The target was an aminomethyltransferase from Chlorobiaceae, or possibly one domain of it: MKKTALSAWHEAAGAKMIDFGGFLMPVQYTGIIAEHKAVREAAGLFDVSHMGNFYVRGARALEFLQYMTTNDLAKIVDGQAQYTLMLYPDGGIVDDLIIYRVSADTFFLIVNASNCEKDFDWLSSHIGQFEGVALENHTSELSLIALQGPKSFDILARVFPGAGIDKLGSFHFIKLPFEGAEIMVARTGYTGEAGVEICLPNERAVALWSALMEAGKSDGIQPIGLGARDTLRLEMGYSLYGHEIERDVNPLEARLKWVVKLNKPNFIGKQACEQVEINPRKSVVGFSLEGRAIPRQHFKVYNSDKQEIGEVCSGTVSPTLQEPIGTASLLLDYAQPGTPIFVEIRGTMQPGAVRRLPFVHADRP

The starting design was an 80-residue minibinder: MTFSDLLTLLNLFDNGDFEALEEFLSSDDFDPEDVDQFLEFFMGDDDDDSSSSSSSSYGGFDPDDDDDDDDEAFFRRRRR

Predicted structure:
């Protein structure tokens, strides 16, 4: 079982540790609800070092990545990042990821932890047609720390005075020195709150984590486990691979049409997406239930006439709203906010309604 | 038991909704042995809160969260 550079810190802080995808990871410290609220109201610090970290380098690196991904990477410049997808030729999703443009010939990729080996093999299997492009896996060498919440930039200013982190735009990043190493600070997150994600060498992870915890102590910073990470992303309606998106899901039917730039002349899965665009059949929507029953993935969803119209992708109890919420893949005719729905839970039709995503509005610069 | 199920249980426990917790745990989807292991690991009494209480990790979860057949992954350290 693999450990992040922060694993010993998590254990010393009293985290409940679990085996998550072969990594020893904290599921919670003080509890999911308290941690969730700390992020929404103050600041939270996340170890996400289990995610995959790749570099793609070479004079044709942009051309390669434009072919391999759905979004238009030519629209970003040095110091910018972009959310995108890799597809199979049939339009199913390989993974969602963030690509960082370091320079005209150097790109950094953050991929989902469970997909790290698959994504590396997928990229490797196509790279040979792009002479001079190199793919490097740095996952075992790099740590990834997220600092999220309304106090995040005040905390960052204490640790990095004068660095200009508060001036970063959404999906922009800068490189900074930290204790003899270079770190990458990006204005990205998975919470809907203000914050950053920081990539750095493993050898500096404990030092930076400790500095941020100390600098944020007066603001109520808390360490955040995987439990609150999930409730936070679900309140925003953010996709999770294996739930809202997966091998057999086309992005145009998963609220990710905006990520698929069909005006690009060539990328894997383009023709399949063009076919779906002609006659989309379903979409991913948010929903809430009236009672206290909890929706779970794969539970069936029905209309008022007891006809099956889709299935649940994700479900939880929202700490902010204090009600059962989820996402579901529904036939498009039933995807409008306010549409009455019923989720079958242990033989009982639980009433609810389609909701607008995100469920909560976090003010972000 | 899937990773999503674990998170739901922990959310219900933290919220203090023990009626919903008991109802969720008593569904036909969970093997009684799996329920007992969850209760021991996450709800064990304070007398067992020694330094040795973390001698074994809990989990074996797949981040993809397939379906209701993941009970073995929840209570074991490995997936098949």
């Amino acid at each position: 079982m693999k450990k992040t550079a922060l694993s010993a810190w998590h254990e010393a802080a009293g985290a409940k540790m679990i085996d998550f995808g072969g990594f020893l990871m904290p599921v919670q410290y003080t509890g999911i609800i308290a941690e969730h609220k700390a992020v929404r109201e103050a600041a939270g610090l996340f170890d996400v070092s289990h995610m995959g970290n790749f570099y793609v380098r070479g004079a044709r690196a942009l051309e390669f990545l434009q072919y391999m991904t759905t979004n238009d990477l030519a629209k970003i410049v040095d110091g910018q990042a972009q959310y995108t997808l890799m597809l199979y030729p049939d339009g199913g999703i390989v993974d969602d990821l963030i690509i960082y443009r370091v320079s005209a010939d150097t790109f950094f990729l953050i991929v989902n932890a469970s997909n790290c080996e698959k994504d590396f093999d997928w990229l490797s299997s196509h790279i040979g047609q792009f002479e001079g492009v190199a793919l490097e896996n740095h996952t075992s060498e790099l740590s990834l720390i997220a600092l999220q919440g309304p106090k995040s930039f005040d905390i960052l200013a204490r640790v990095f005075p004068g660095a200009g982190i508060d001036k970063l735009g959404s999906f922009h990043f800068i490189k900074l020195p930290f204790e003899g190493a270079e770190i990458m600070v990006a204005r990205t997150g998975y919470t809907g709150e203000a914050g950053v994600e920081i990539c750095l060498p493993n050898e500096r992870a404990v030092a930076l984590w400790s500095a941020l915890m100390e600098a944020g102590k007066s603001d109520g910073i808390q360490p955040i486990g995987l439990g609150a990470r999930d409730t936070l992303r679900l309140e925003m309606g953010y996709s999770l691979y294996g739930h809202e998106i997966e091998r057999d899901v086309n992005p145009l039917e998963a609220r990710l049409k905006w990520v698929v730039k069909l005006n690009k002349p060539n990328f894997i899965g383009k023709q399949a997406c063009e076919q779906v665009e002609i006659n989309p059949r379903k979409s991913v929507v948010g929903f809430s239930l009236e009672g206290r029953a909890i929706p779970r993935q794969h539970f069936k969803v029905y209309n008022s006439d007891k006809q099956e119209i889709g299935e649940v992708c994700s479900g939880t109890v929202s700490p902010t709203l204090q009600e059962p919420i989820g996402t579901a893949s529904l036939l498009l005719d039933y995807a409008q906010p306010g549409t009455p729905i019923f989720v079958e839970i242990r033989g009982t039709m639980q009433p609810g309604a389609v909701r607008r995503l995100p469920f909560v509005h976090a003010d972000r610069p | 038991m899937t990773f999503s199920d674990l998170l739901t249980l922990l959310n219900l426990f933290d919220n203090g909704d023990f009626e919903a917790l008991e109802e969720f745990l008593s569904s036909d989807d969970f093997d009684p042995e799996d329920v007992d292991q969850f209760l021991e690991f996450f709800m064990g009494d304070d007398d067992d809160d020694s330094s040795s209480s973390s001698s074994s990790s809990y989990g074996g979860f797949d981040p993809d969260d397939d379906d209701d057949d993941d009970d073995e992954a929840f209570f074991r350290r490995r997936r098949r």

The binder's first helix lay across the site. Its F3, L7 and L10 met a largely nonpolar surface that included target I18, F20, V27 and L226. Further along, N11 hydrogen-bonded to target T316 and V317, and D14 to the backbone of target I33. Binder D5, E19 and D29 formed salt bridges with target R292 or R296, while a loop around binder Y58 and F61 made backbone hydrogen bonds with target D19 and G21.

All structures and binding effects described here were computed, and none was measured. Each candidate was built on and compared with the reference, the best design up to that point.

## Candidate 1: positions 3 and 65

F to L at position 3 and D to V at position 65 gave an interface predicted to be worse than that of the reference. F3 had rested against target I18, F20 and L226, whereas loop residue D65 had no lasting partner. Losing the aromatic ring was a plausible cause, but the candidate had no reliable pose and the replacements could not be separated.

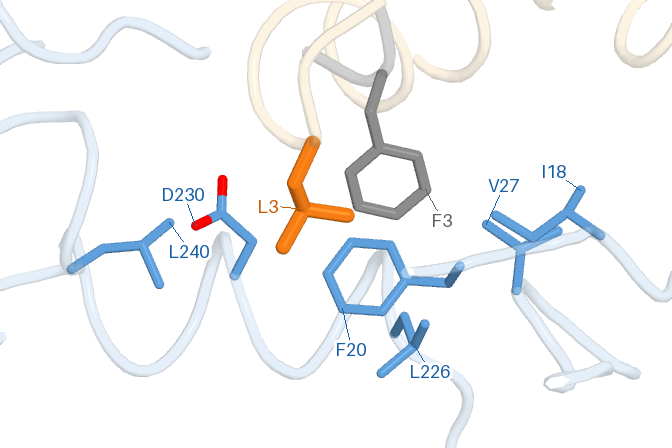
F to L at position 3 near target I18, F20 and L226, with the old side chain gray, the new one orange and target residues blue. Here and below, any dashes link polar atoms that lie close in one sampled model; the description keeps to bonds found in a majority of the models.

## Candidate 2: positions 14 and 74

D to E at position 14 and F to R at position 74 made the binder superior to the reference in predicted binding. D14 had hydrogen-bonded to the backbone of target I33 alone. E14, one methylene longer, reached the backbones of I32, I33 and A34 at the start of a target helix, where exposed amide groups typically welcome a carboxylate. The pose shifted, bringing binder L7 against target I32. Position 74 had no steady contact before or after, which suggested, without proving, that E14 was responsible. Both replacements were carried forward.

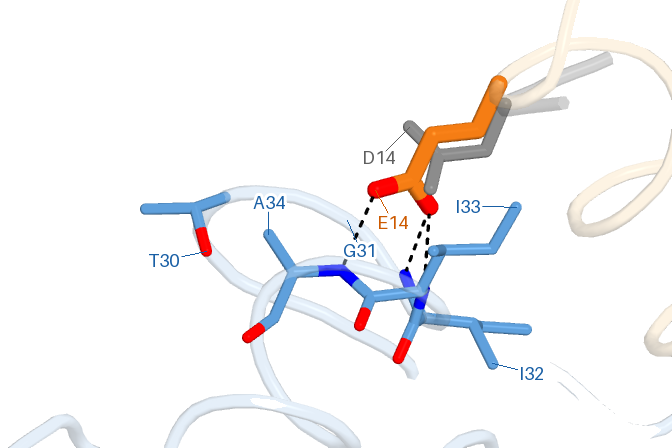
D to E at position 14 beside target G31, I32, I33 and A34.

## Candidate 3: positions 20 and 42

With A to L at position 20 and F to Y at position 42, the binder performed worse than the reference in prediction. A20, in the second helix, had only grazed target R292, while F42, in the third, had leaned on target K16 and V27. Both replacements added bulk, but with no dependable pose, the cause remained unclear.

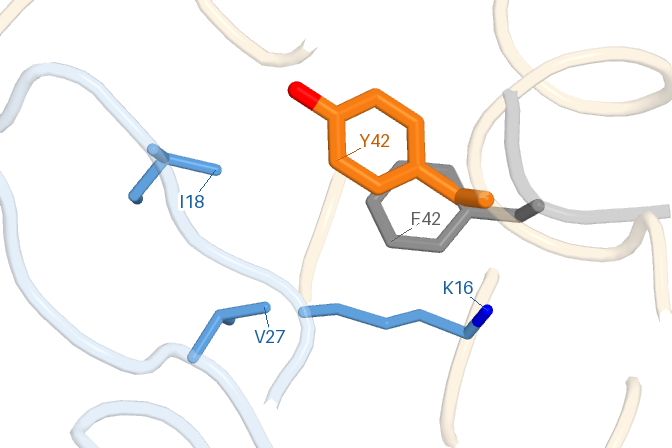
F to Y at position 42 near target K16, I18 and V27.

## Candidate 4: position 10

The candidate with L to D at position 10 was computed to bind far less favorably than the reference. L10 had nestled against target V27, Q28 and I32. No convincing pose emerged for aspartate, which presumably gave up that nonpolar contact and brought a charge to a surface ill suited to it.

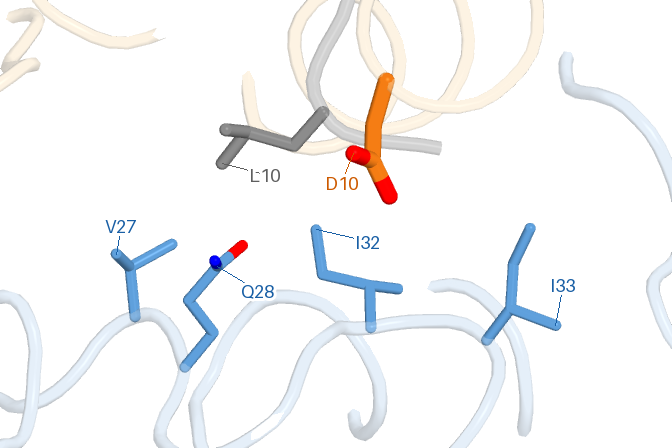
L to D at position 10 among target V27, Q28 and I32.

## Candidate 5: position 14

Once the binder acquired E to V at position 14, the complex was expected to be far less stable. The pose became uncertain. A valine side chain cannot accept the hydrogen bonds that E14 had received from target I32, I33 and A34, so the loss supported an anchoring role for the carboxylate.

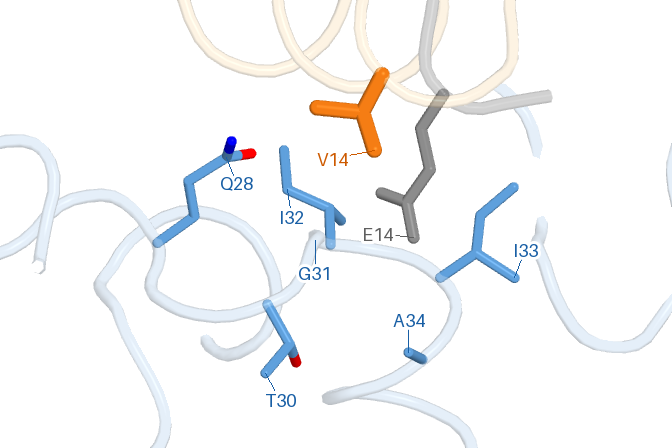
E to V at position 14 beside target I32, I33 and A34.

## Candidate 6: positions 3 and 57

F to V at position 3, together with S to F at position 57, yielded a far looser predicted binder than the reference. Both original residues had touched target I18, F3 from the first helix and S57 from the loop. One side chain shrank as the other grew, and without a trustworthy pose their effects could not be distinguished.

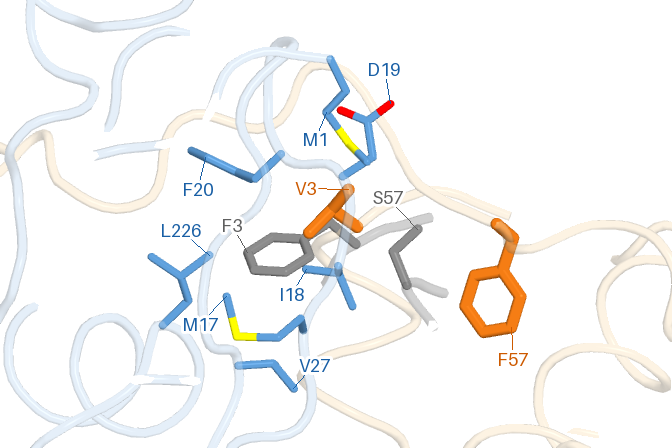
F to V at position 3 and S to F at position 57 around target I18, D19, F20 and L226.

## Candidate 7: position 3

For F to V at position 3 alone, the predicted interface was far worse than that of the reference. Again no reliable pose was found, so this replacement could have accounted for the preceding loss by itself. Valine was probably too short to span target I18, F20 and L226 as the ring had.

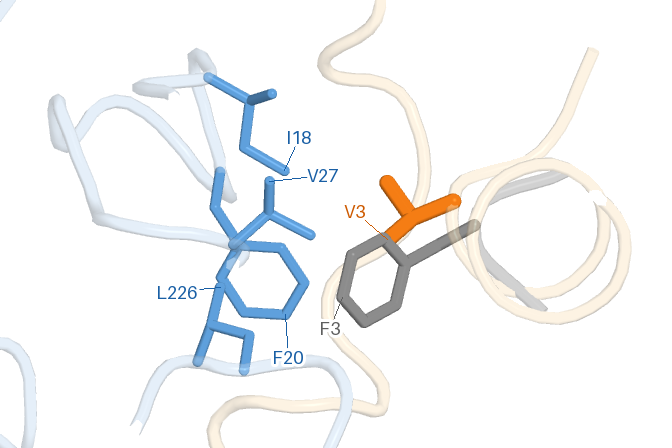
F to V at position 3 facing target I18, F20, V27 and L226.

## Candidate 8: positions 7, 24 and 41

L to V at position 7, F to Y at position 24 and F to W at position 41 made the binder far superior to the reference in modelled binding. The smaller V7 kept target I32 and G227 but let go of D230. Y24 lay against target I294 and R296, as F24 had. In the third helix, F41 had touched only target K16, whereas the broader W41 also covered I18 and V27.

As the pose shifted, binder F42 lost target V27 and binder D64 met target G242. The wider nonpolar coverage by tryptophan was an appealing explanation, although no replacement was tested alone. All three entered the reference.

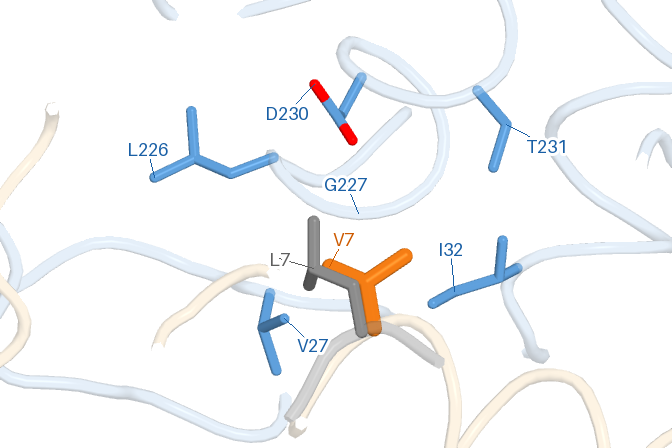
L to V at position 7 near target I32, G227 and D230.

## Candidate 9: positions 3 and 10

With F to L at position 3 and L to R at position 10, the computed performance fell far below that of the reference. The candidate could not be placed with confidence. It had lost the ring against target F20 and gained a charge where leucine had met target V27 and I32, and either change might have sufficed.

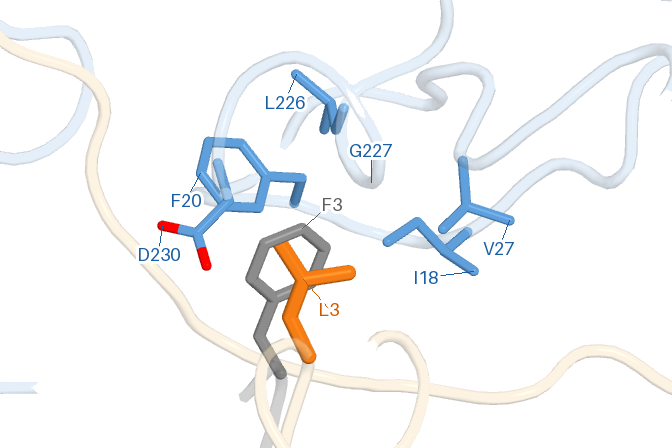
F to L at position 3 near target I18, F20 and L226.

## Candidate 10: positions 10 and 71

The candidate carrying L to E at position 10 and D to G at position 71 bound far less favorably than the reference in prediction. Its pose was unresolved. Since loop residue D71 had no persistent target contact, the likelier cause was another charge facing target V27 and I32.

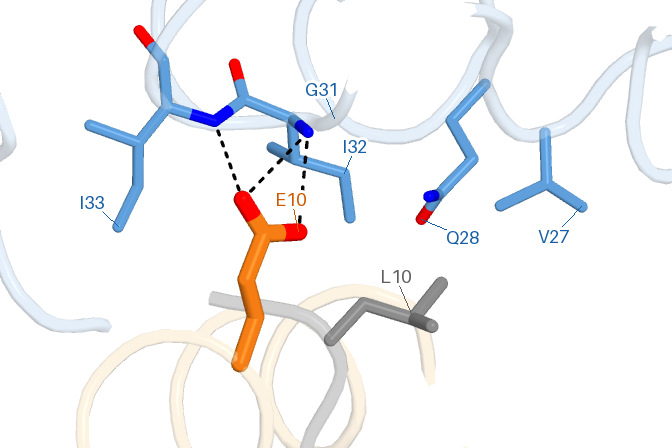
L to E at position 10 among target V27, Q28 and I32.

## Candidate 11: position 3

With F to L at position 3 as the only replacement, the complex was predicted to be far less stable. L3 still touched target F20 and L226 but no longer reached I18. The pose shifted, and although binder F30 gained target R296, binder Y58 and F61 lost their backbone hydrogen bonds to the target's M17 to D19 stretch. Like valine, leucine apparently offered too little surface to replace the ring.

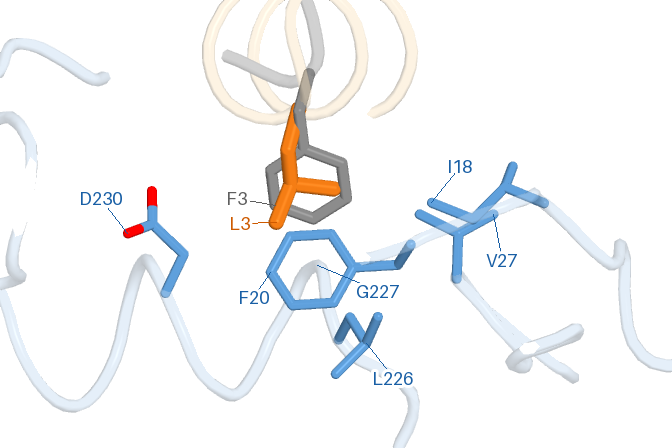
F to L at position 3 facing target I18, F20, V27 and L226.

## Candidate 12: positions 10, 58 and 75

L to Y at position 10, Y to M at position 58 and F to Q at position 75 produced a binder expected to be far looser than the reference. Y10 kept leucine's partners and added target K16, while Q75 found target W258. However, M58 only brushed target I18 and D19. In the shifted pose, the backbone hydrogen bonds of both position 58 and binder F61 were gone. The loop's detachment may have outweighed the gains, so tyrosine at position 10 could not be judged separately.

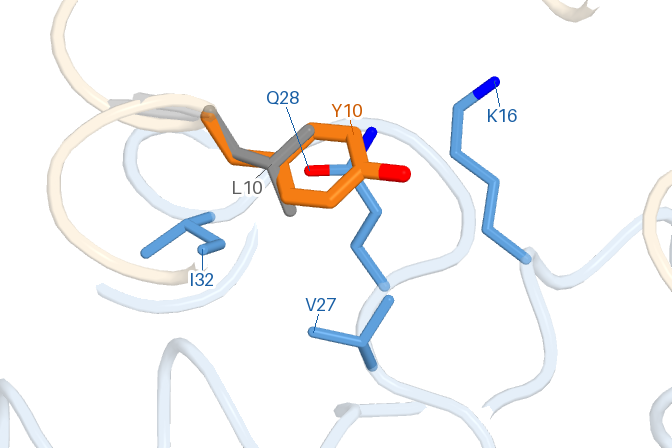
L to Y at position 10 near target K16, V27, Q28 and I32.

## Candidate 13: positions 5, 19 and 30

D to A at position 5, E to P at position 19 and F to L at position 30 left the modelled interface far worse than that of the reference. The binder took a different pose. A5 could not keep the salt bridge to target R296, and position 30 only skimmed that arginine before and after. Position 19 had no steady contact in either design, but proline may have disturbed the second helix. No single cause was established.

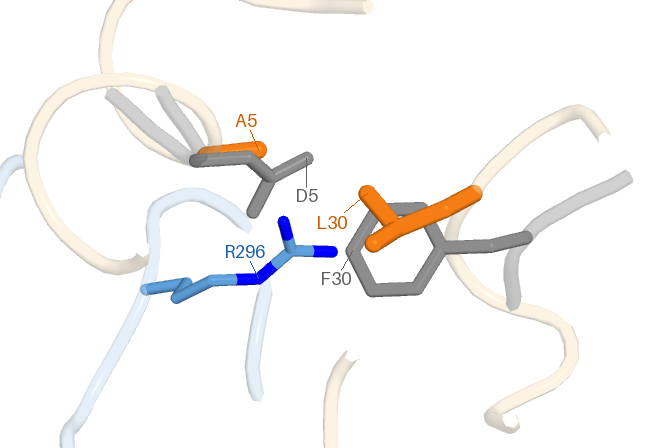
D to A at position 5 and F to L at position 30 beside target R296.

## Candidate 14: position 42

F to I at position 42 made the binder superior to the reference in computed binding. F42 had touched target K16, yet I42 made no lasting target contact, so the benefit was probably indirect. In the shifted pose, binder F3 gained target D230, binder D28 took over from D29 in the salt bridge to target R296, and binder Y58 lost its hydrogen bond to target M17. These exchanges did not clearly explain the gain. The replacement was retained.

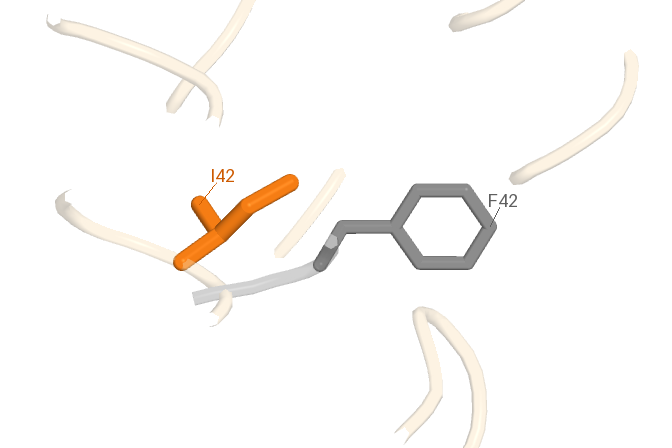
F to I at position 42, with the old binder laid onto the new pose and no target residue close enough to draw.

## Candidate 15: positions 75 and 78

With F to N at position 75 and R to F at position 78, the binder was predicted to perform about on par with the reference. The pose shifted, but neither of these fourth-helix positions engaged the target steadily before or after. The reference stayed unchanged.

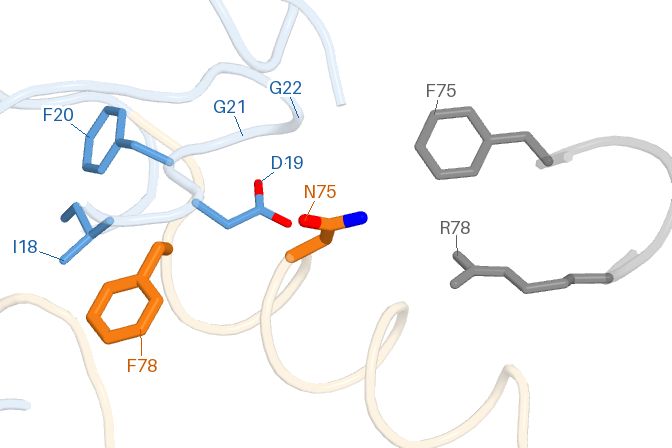
F to N at position 75 and R to F at position 78, with the old binder laid onto the new pose and target I18 through G22 drawn.

## The design and its site

Candidate 14 was the best design overall: MTFSDLVTLLNLFENGDFEALEEYLSSDDFDPEDVDQFLEWIMGDDDDDSSSSSSSSYGGFDPDDDDDDDDEARFRRRRR

It carried V7, E14, Y24, W41, I42 and R74. Its interface was modelled with confidence, and its predicted binding was far better than that of the starting design.

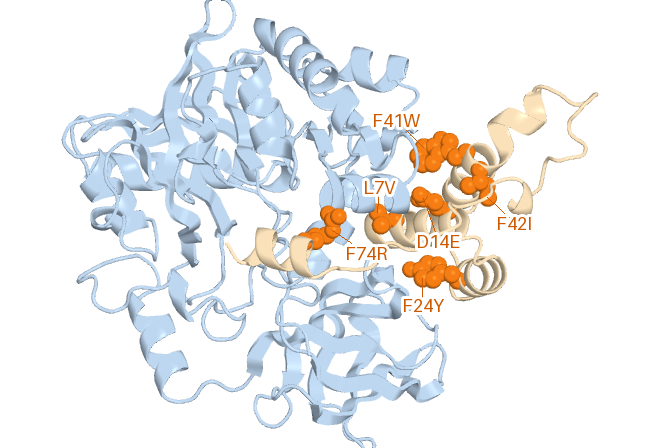
The whole final complex, with the target pale blue, the binder pale orange and the side chains that differ from the start as orange spheres.

The predictions favored an interface carried by three positions in the binder's first helix: an aromatic F3 against target I18, F20 and L226, a nonpolar L10 against target V27 and I32, and E14, whose carboxylate reached the backbone of target I32 through A34. As a group, they also favored a compact V7, Y24 against target I294 and R296, and a broad W41 over target K16, I18 and V27. Binder D5 and D28 supplied acidic partners for target R296, though their individual worth was untested, and position 42 did better with isoleucine than phenylalanine once W41 was present.

The predictions argued against smaller aliphatic residues at position 3, charge at position 10, and giving up the hydrogen-bond acceptor at position 14.